# Designing a minibinder against a PspA/IM30 protein

The target is a PspA/IM30 family protein from Planctomycetaceae, possibly a single domain of it.

Target sequence: MSYFTRLTDIVTCNLSDLLDGESDPQVAITQIIVEIERGVASAERSMTTASSTRERLRRELDEHRERIDHWNDQARNWLKTGDERQARLSLICKSEVEDLVAGLTQQLDAAIATCDHMSTTFRALQARLAEAGRRKQGLAQGATLAESETVVPREPESVDSARAERIEDELSRLRAELEGEAD

The starting binder has 91 residues: SIVDEYIDDADEMMEIAEKLDGGSEAYKRFIKQVKQLRKNLKKVKKSLKRLSKLEDTEDVKKLRKDHERYAEELYYVAVGLFFIFLIDINQ

Structure prediction before any mutation:
């Protein structure tokens, strides 16, 4: 299954549907989390690239225009010495810079559009990751509760349960805080 | 080449988008933008091929690196547009 096909399934499908029919839900949810984490990283890279492209183009378009002038001047100088081959090569490089500038100008528009929409997309992917984390934690808590029920207390269980509940409350609050920051 | 991989990935993303929601407004926005980025990737491929035939002076090395960076930027913008499309159709 290709990366984009698997990523599509992860983004568009219900987690229950993805886990349905799996013989080992703990292994399956762990793999799904890895794949969602890869999607989040890819979206972050795309957002960072779009933002840096916008910032860089505003600083650097004049520099590229100066490089066009540089190659033009080199071609002129080579013609003065009678070296038409080197003059022609300089004009080829000038043409490549001109094509690059045209492409970068068009990409600025695409980068702006991508930046405008990526915060919502990134937040949606982070919400998928948080949902998968909760599902994995629920599976682990079921196993932990079964173990706790069979273990003779080495420490007061009520103190441990209260601590676990406070820790869980803190995790929930931190997750909500992180989702808000992704905005 | 890495640019060929970018082009192949763009083609795959467009194919997936058509299967999921072909004909929708989200698909039309996505396909229009990615088709243009794909065209620009092909232009970069041709530029890199021409530059590879030149003596690799420092100026030519810098120009080649600028084109490689542009190709990578085209690719990651296309990937971003794909994510936006996937979220749009999930609403």
């Amino acid at each position: 299954m290709s990366y984009f096909t698997r990523l599509t399934d992860i983004v568009t499908c219900n987690l229950s549907d993805l886990l349905d029919g799996e013989s080992d839900p703990q292994v399956a949810i762990t793999q799904i989390i890895v794949e969602i984490e890869r999607g989040v990283a890819s979206a972050e890279r795309s957002m960072t690239t779009a933002s840096s492209t916008r910032e860089r183009l505003r600083r650097e378009l004049d520099e590229h225009r100066e490089r066009i002038d540089h190659w033009n001047d080199q071609a002129r100088n080579w013609l003065k010495t009678g070296d038409e081959r080197q003059a022609r090569l300089s004009l080829i490089c000038k043409s490549e810079v001109e094509d690059l500038v045209a492409g970068l100008t068009q990409q600025l528009d695409a980068a702006i559009a991508t930046c405008d929409h990526m915060s919502t997309t990134f937040r949606a992917l982070q919400a998928r990751l948080a949902e998968a984390g909760r599902r994995k934690q629920g599976l682990a808590q079921g196993a932990t509760l079964a173990e706790s029920e069979t273990v003779v207390p080495r420490e007061p269980e009520s103190v441990d349960s209260a601590r676990a509940e406070r820790i869980e409350d803190e995790l929930s609050r931190l997750r909500a805080e992180l989702e808000g920051e992704a905005d | 080449s890495i640019v060929d991989e970018y082009i192949d990935d763009a083609d795959e993303m467009m194919e997936i988008a058509e299967k999921l929601d072909g004909g929708s407004e989200a698909y039309k926005r996505f396909i229009k933008q990615v088709k243009q980025l794909r065209k620009n990737l092909k232009k970069v491929k041709k530029s890199l091929k021409r530059l590879s035939k030149l003596e690799d002076t420092e100026d030519v090395k810098k120009l080649r690196k600028d084109h490689e960076r542009y190709a990578e930027e085209l690719y990651y913008v296309a990937v971003g547009l794909f994510f936006i499309f996937l979220i749009d159709i999930n609403q």

The site is almost entirely helical. It includes a largely nonpolar patch around target F4, L7, M118 and L125, a polar stretch around R45, S46 and R56, and a mixed surface around E96 and L100. The binder lays its third helix along this site, flanked by its first and second.

Every structure and binding outcome here is computed, and none comes from measurement. Each design is compared with the parent sequence, meaning the best one so far.

## 1. D59V/V77W

What happens when D59V/V77W removes a charge and adds a bulky ring in helix 3?

Result: The design is predicted to bind worse. Binder V59 keeps the contact with target W71. Where valine met target A110, W77 also reaches T49, A50, A111 and M118, but neighboring binder residues lose their packing against T49 and Q107. Crowding is plausible, though neither edit is tested alone.

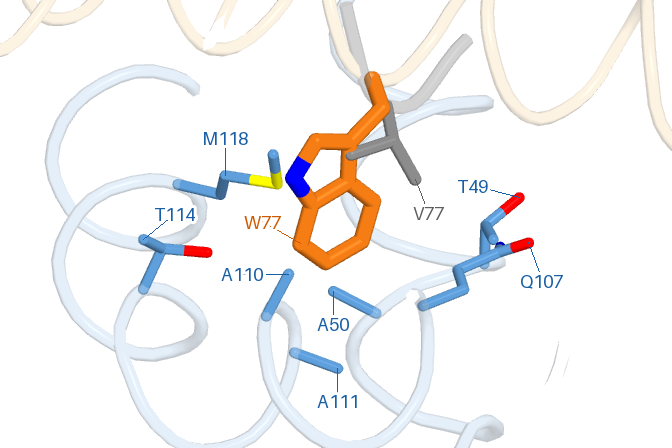
V77W, with the old side chain gray, the new one orange and target residues including T49, A110 and M118 blue. The close-ups each come from a single predicted structure, whose polar contacts are dashed; a bond that most other predictions lack is treated as absent in the text.

## 2. H67N/E73S

How does helix 3 take the smaller side chains of H67N/E73S?

Result: Predicted binding is about the same, and the parent sequence stays. Binder H67 rested against target E96 and L100, while N67 only grazes L100. Serine gives up binder E73's salt bridge to target R56 and hydrogen bond to T53. Binder D66 gains contact with target L100, which may compensate.

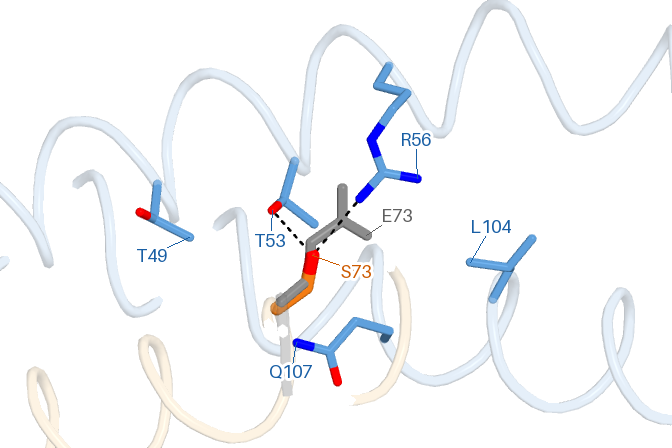
E73S beside target T53, R56 and Q107.

## 3. I84L

Does I84L, which merely moves a side-chain branch in helix 3, matter?

Result: It is predicted to bind worse. Isoleucine touches target H117 and M118, whereas leucine keeps only H117, and binder V77 loses target A110. Both side chains are hydrophobic, so shape probably makes the difference.

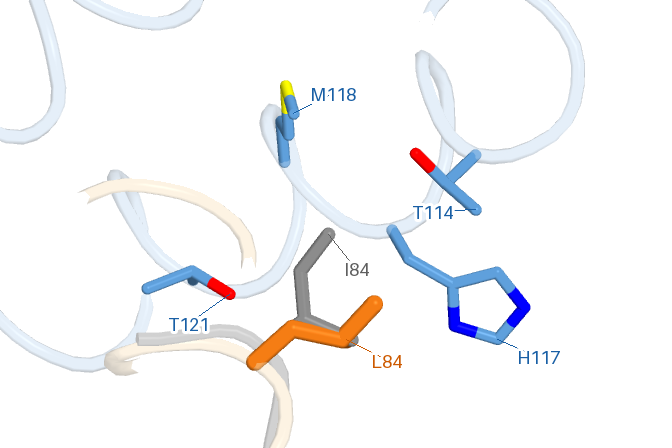
I84L with target H117 and M118.

## 4. Y76K

What follows when Y76K trades a helix 3 ring for a positive charge?

Result: The model predicts far worse binding. Tyrosine lay against target R45 and T49, its backbone hydrogen-bonded to S46. The edited binder cannot be placed reliably, so repulsion between lysine and target R45 is only a possible cause.

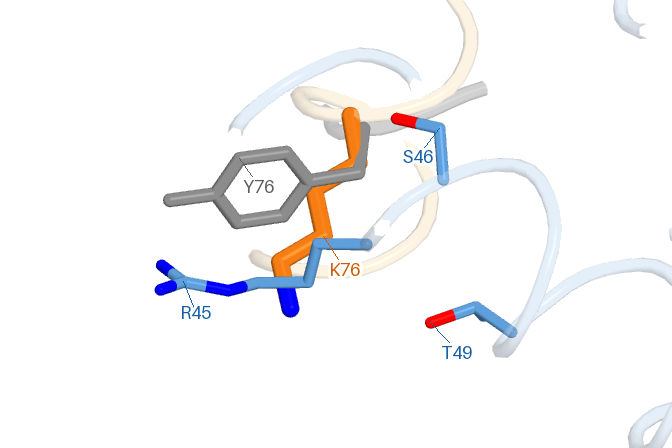
Y76K with target R45, S46 and T49.

## 5. E73G/Y75H

What do glycine and histidine do to helix 3 in E73G/Y75H?

Result: This pair is predicted to bind worse. Binder G73 retains only a backbone hydrogen bond to target Q107, H75 loses tyrosine's faint touch on target F4, and binder E72 loses its salt bridge to target R45. Serine at 73 was tolerated in design 2, so glycine may loosen the helix, or histidine may be responsible.

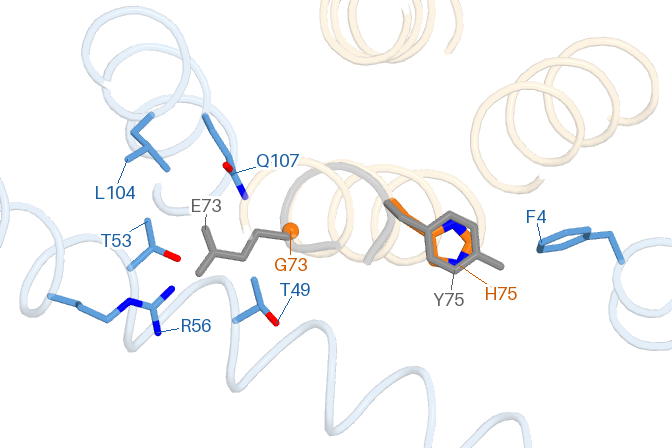
E73G/Y75H with target F4, R56 and Q107.

## 6. F82S

Suppose F82S puts a small polar residue late in helix 3: what changes?

Result: Predicted binding worsens. Phenylalanine sat against target F4, and with serine no dependable arrangement of the complex emerges. Losing that aromatic contact is a likely cause.

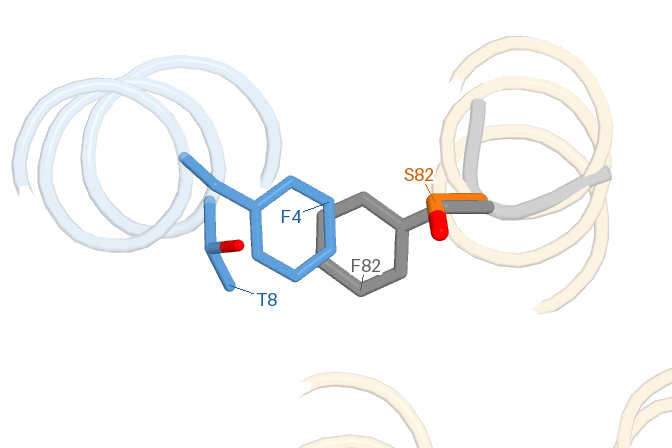
F82S with target F4 and T8.

## 7. L86V

One turn along, what comes of shortening a side chain with L86V?

Result: The prediction is essentially unchanged, and the edit is not kept. Valine reaches target T8 and V11, as leucine did. Elsewhere, binder F83 loses target G39 and L125, while binder I16 and Y76 gain contacts.

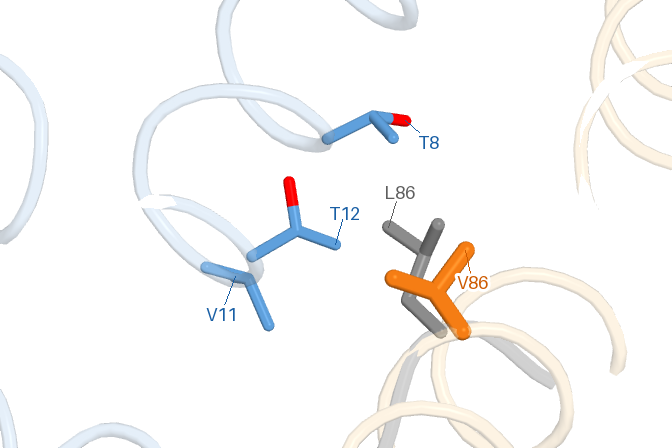
L86V beside target T8, V11 and T12.

## 8. I87W

How does the large ring of I87W fare near the end of helix 3?

Result: It is predicted to bind about as well, so the parent sequence stands. Tryptophan keeps target A124 and exchanges T121 for T120, suggesting there is spare room here.

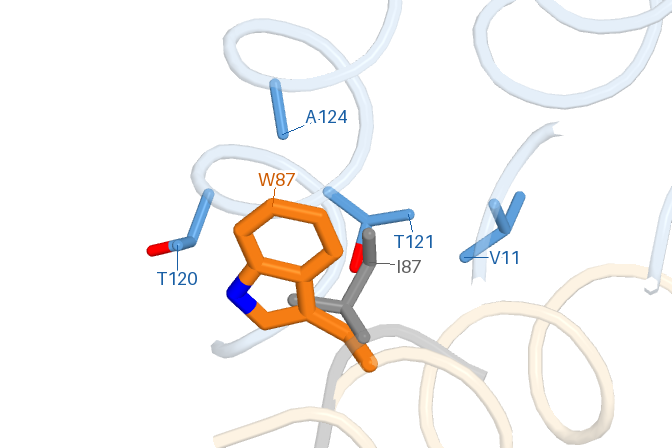
I87W with target T120, T121 and A124.

## 9. I84P

What does I84P do by placing proline in helix 3?

Result: Binding is predicted to be worse. Like leucine, proline keeps target H117 and loses M118. It also lacks the backbone NH that normally hydrogen-bonds within a helix, which may add to the cost.

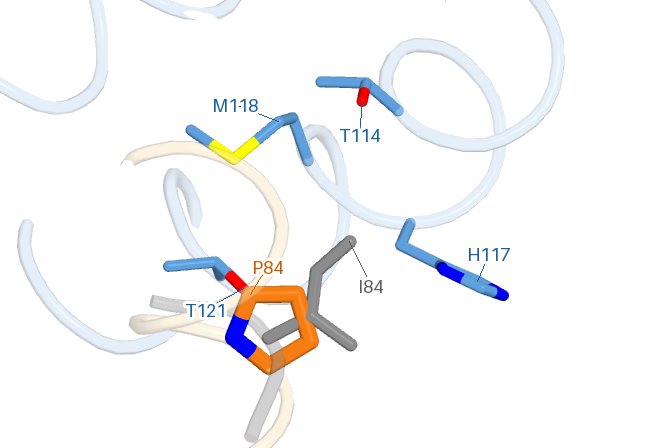
I84P with target H117 and M118.

## 10. F83Y

What is the effect of adding a hydroxyl in helix 3 with F83Y?

Result: Predicted binding holds level, and the edit is dropped. Tyrosine preserves phenylalanine's contacts with target L7, G39, S42, A43 and L125, and adds hydrogen bonds to Y3, S42 and the G39 backbone. These may only repay the cost of taking the hydroxyl out of water.

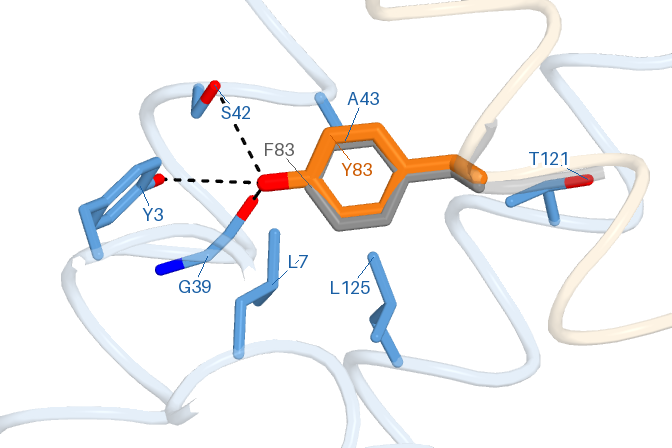
F83Y among target Y3, G39, S42 and L125.

## 11. V77Y/F83L

What if V77Y/F83L enlarges one helix 3 side chain and shrinks another?

Result: The design is predicted to bind better and becomes the parent sequence. Valine met only target A110, whereas Y77 also lies against Q107 and A111 and hydrogen-bonds to T114 and the A110 backbone. Binder L83 keeps phenylalanine's partners except target G39. A ring with a polar tip seems to suit the surface facing 77, but the edits share the credit.

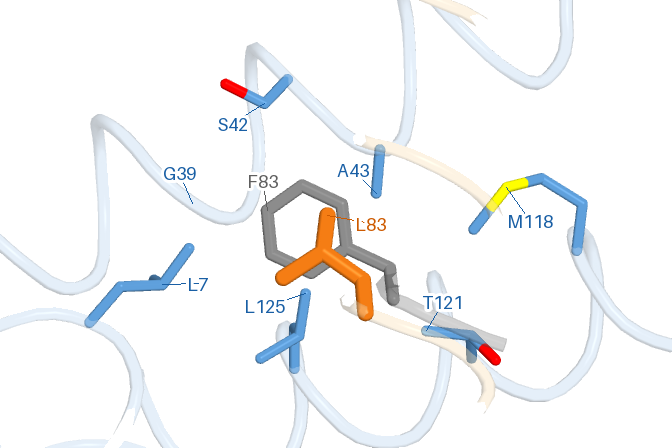
F83L among target L7, S42, A43 and L125.

## 12. N40T/L83Y

How does N40T/L83Y, spanning helices 2 and 3, compare?

Result: It is predicted to bind far worse. Binder T40 loses asparagine's marginal contact with target Q106. Binder Y83 gains target G39 and T121 but loses S42 and A43, and lacks the hydrogen bonds of design 10. Tyrosine was tolerated there, so its fit may depend on binder residue 77, or N40T may carry the cost.

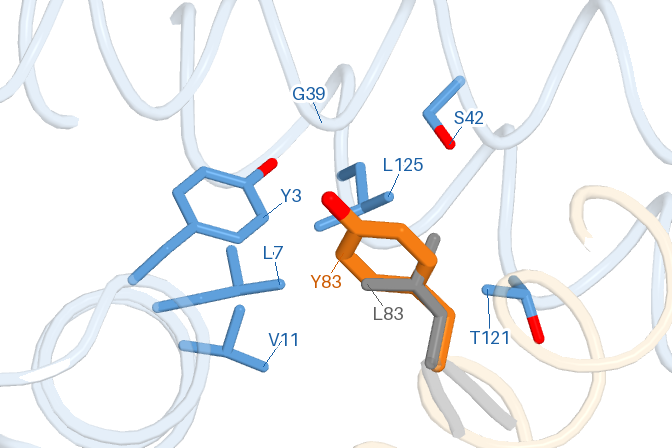
L83Y with target L7, G39, T121 and L125.

## 13. K53E

Does reversing a helix 2 charge with K53E make a difference?

Result: Binding is expected to stay much the same, and the edit is left behind. Neither lysine nor glutamate makes lasting contact with the target.

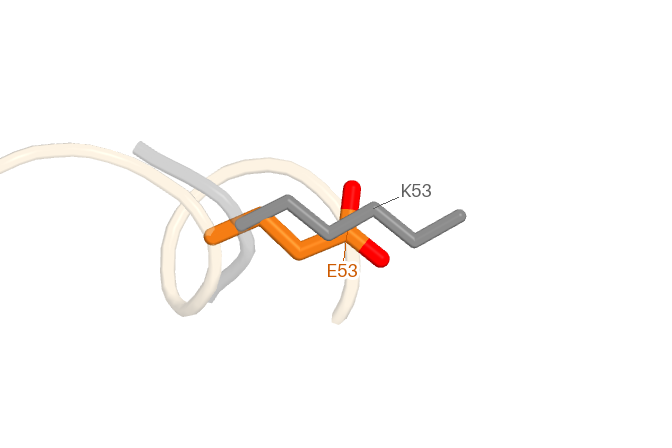
K53E, with no target residue near enough to draw.

## 14. I87F

What does the phenyl ring of I87F bring to the end of helix 3?

Result: Predicted binding hardly moves, so isoleucine stays. Phenylalanine keeps target V11, T121 and A124 and adds L125, while binder L83 loses target S42. Again, the position seems to accept bulk without rewarding it.

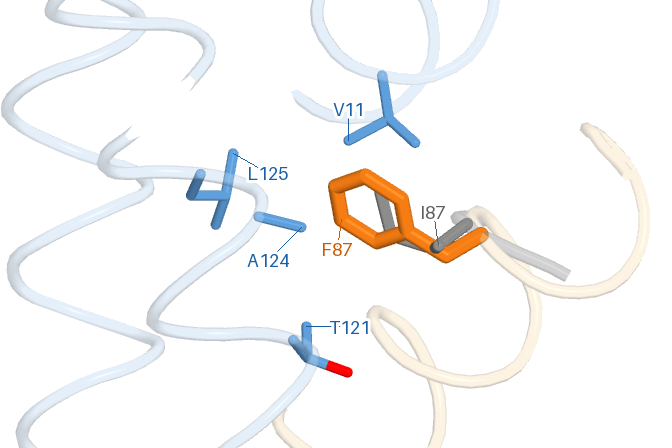
I87F with target V11, T121, A124 and L125.

## 15. R50E/I84L

What happens when R50E/I84L combines a helix 2 charge reversal with leucine in helix 3?

Result: The combination is predicted to bind worse. Binder R50's salt bridge to target E96 disappears, and L84 again misses target M118. Since I84L is unfavorable alone, the cost of R50E remains unclear.

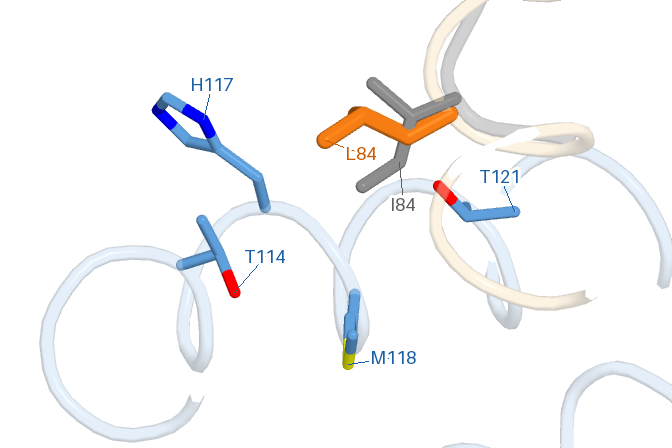
I84L beside target H117, M118 and T121.

## 16. Y76G

What comes of removing a helix 3 side chain altogether with Y76G?

Result: Worse binding is predicted. Tyrosine leaned on target R45 and hydrogen-bonded to it, whereas glycine only brushes S42, A43 and S46. Binder L83 also loses target S42 and A43. Together with Y76K, this suggests the ring helps seat the helix.

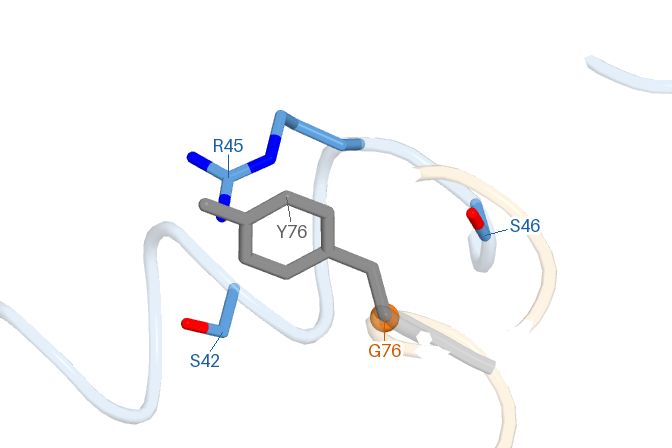
Y76G with target S42, R45 and S46.

## 17. M13L/Y77D

How does M13L/Y77D fare, with leucine in helix 1 and an acid in helix 3?

Result: This design is predicted to bind far worse. Binder L13 touches target F4 as methionine did. Binder D77 hydrogen-bonds to target Q107 but abandons A110, A111 and T114. A short, charged side chain facing alanines is the likelier cause, although it is not tested alone.

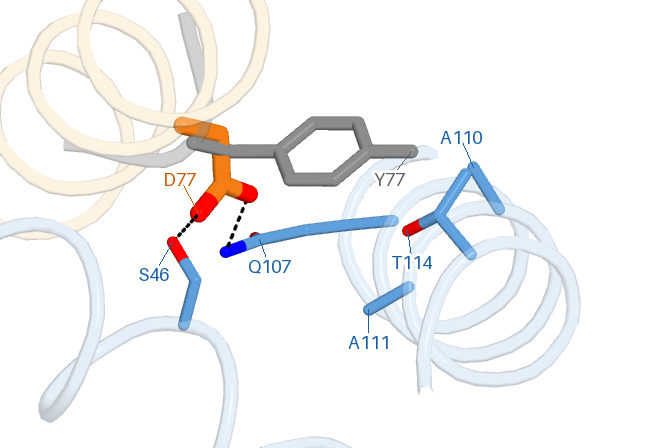
Y77D with target Q107, A110, A111 and T114.

## 18. H67Y

What follows when H67Y exchanges one ring for another in helix 3?

Result: It is predicted to bind better, and the edit is kept. Tyrosine retains histidine's contacts with target E96 and L100, adding hydrogen bonds to their backbones and to the E96 side chain. Its longer reach probably brings the hydroxyl to partners that histidine and asparagine miss.

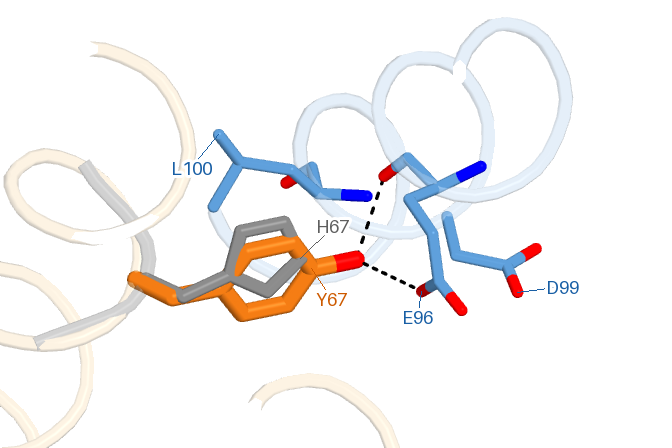
H67Y beside target E96, D99 and L100.

## What this target wants

The best sequence is design 18, carrying H67Y/V77Y/F83L, and it is predicted to bind far better than the start.

Final sequence: SIVDEYIDDADEMMEIAEKLDGGSEAYKRFIKQVKQLRKNLKKVKKSLKRLSKLEDTEDVKKLRKDYERYAEELYYYAVGLFLIFLIDINQ

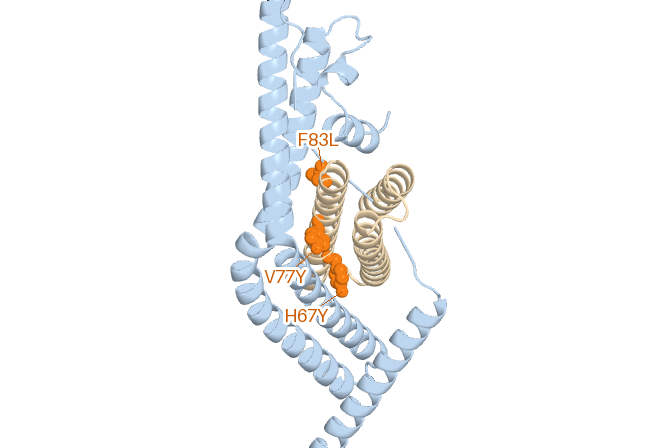
The final complex, with the target pale blue, the binder pale orange and side chains that differ from the start as orange spheres.

The predictions favor an interface carried by binder helix 3, with tyrosines that combine packing and hydrogen bonding: Y67 against target E96 and L100, and Y77 against target A110 and T114. They also favor keeping binder Y76 beside target R45, F82 against target F4, and I84, whose shape reaches target M118. Leucine serves at binder 83 alongside Y77, while 86 and 87 tolerate the other hydrophobic residues tried.

On the binder, the predictions argue against lysine or glycine at 76, serine at 82, and leucine or proline at 84. Paired edits cast less certain doubt on glycine at 73, tryptophan or aspartate at 77, glutamate at 50, and tyrosine at 83 once Y77 is present.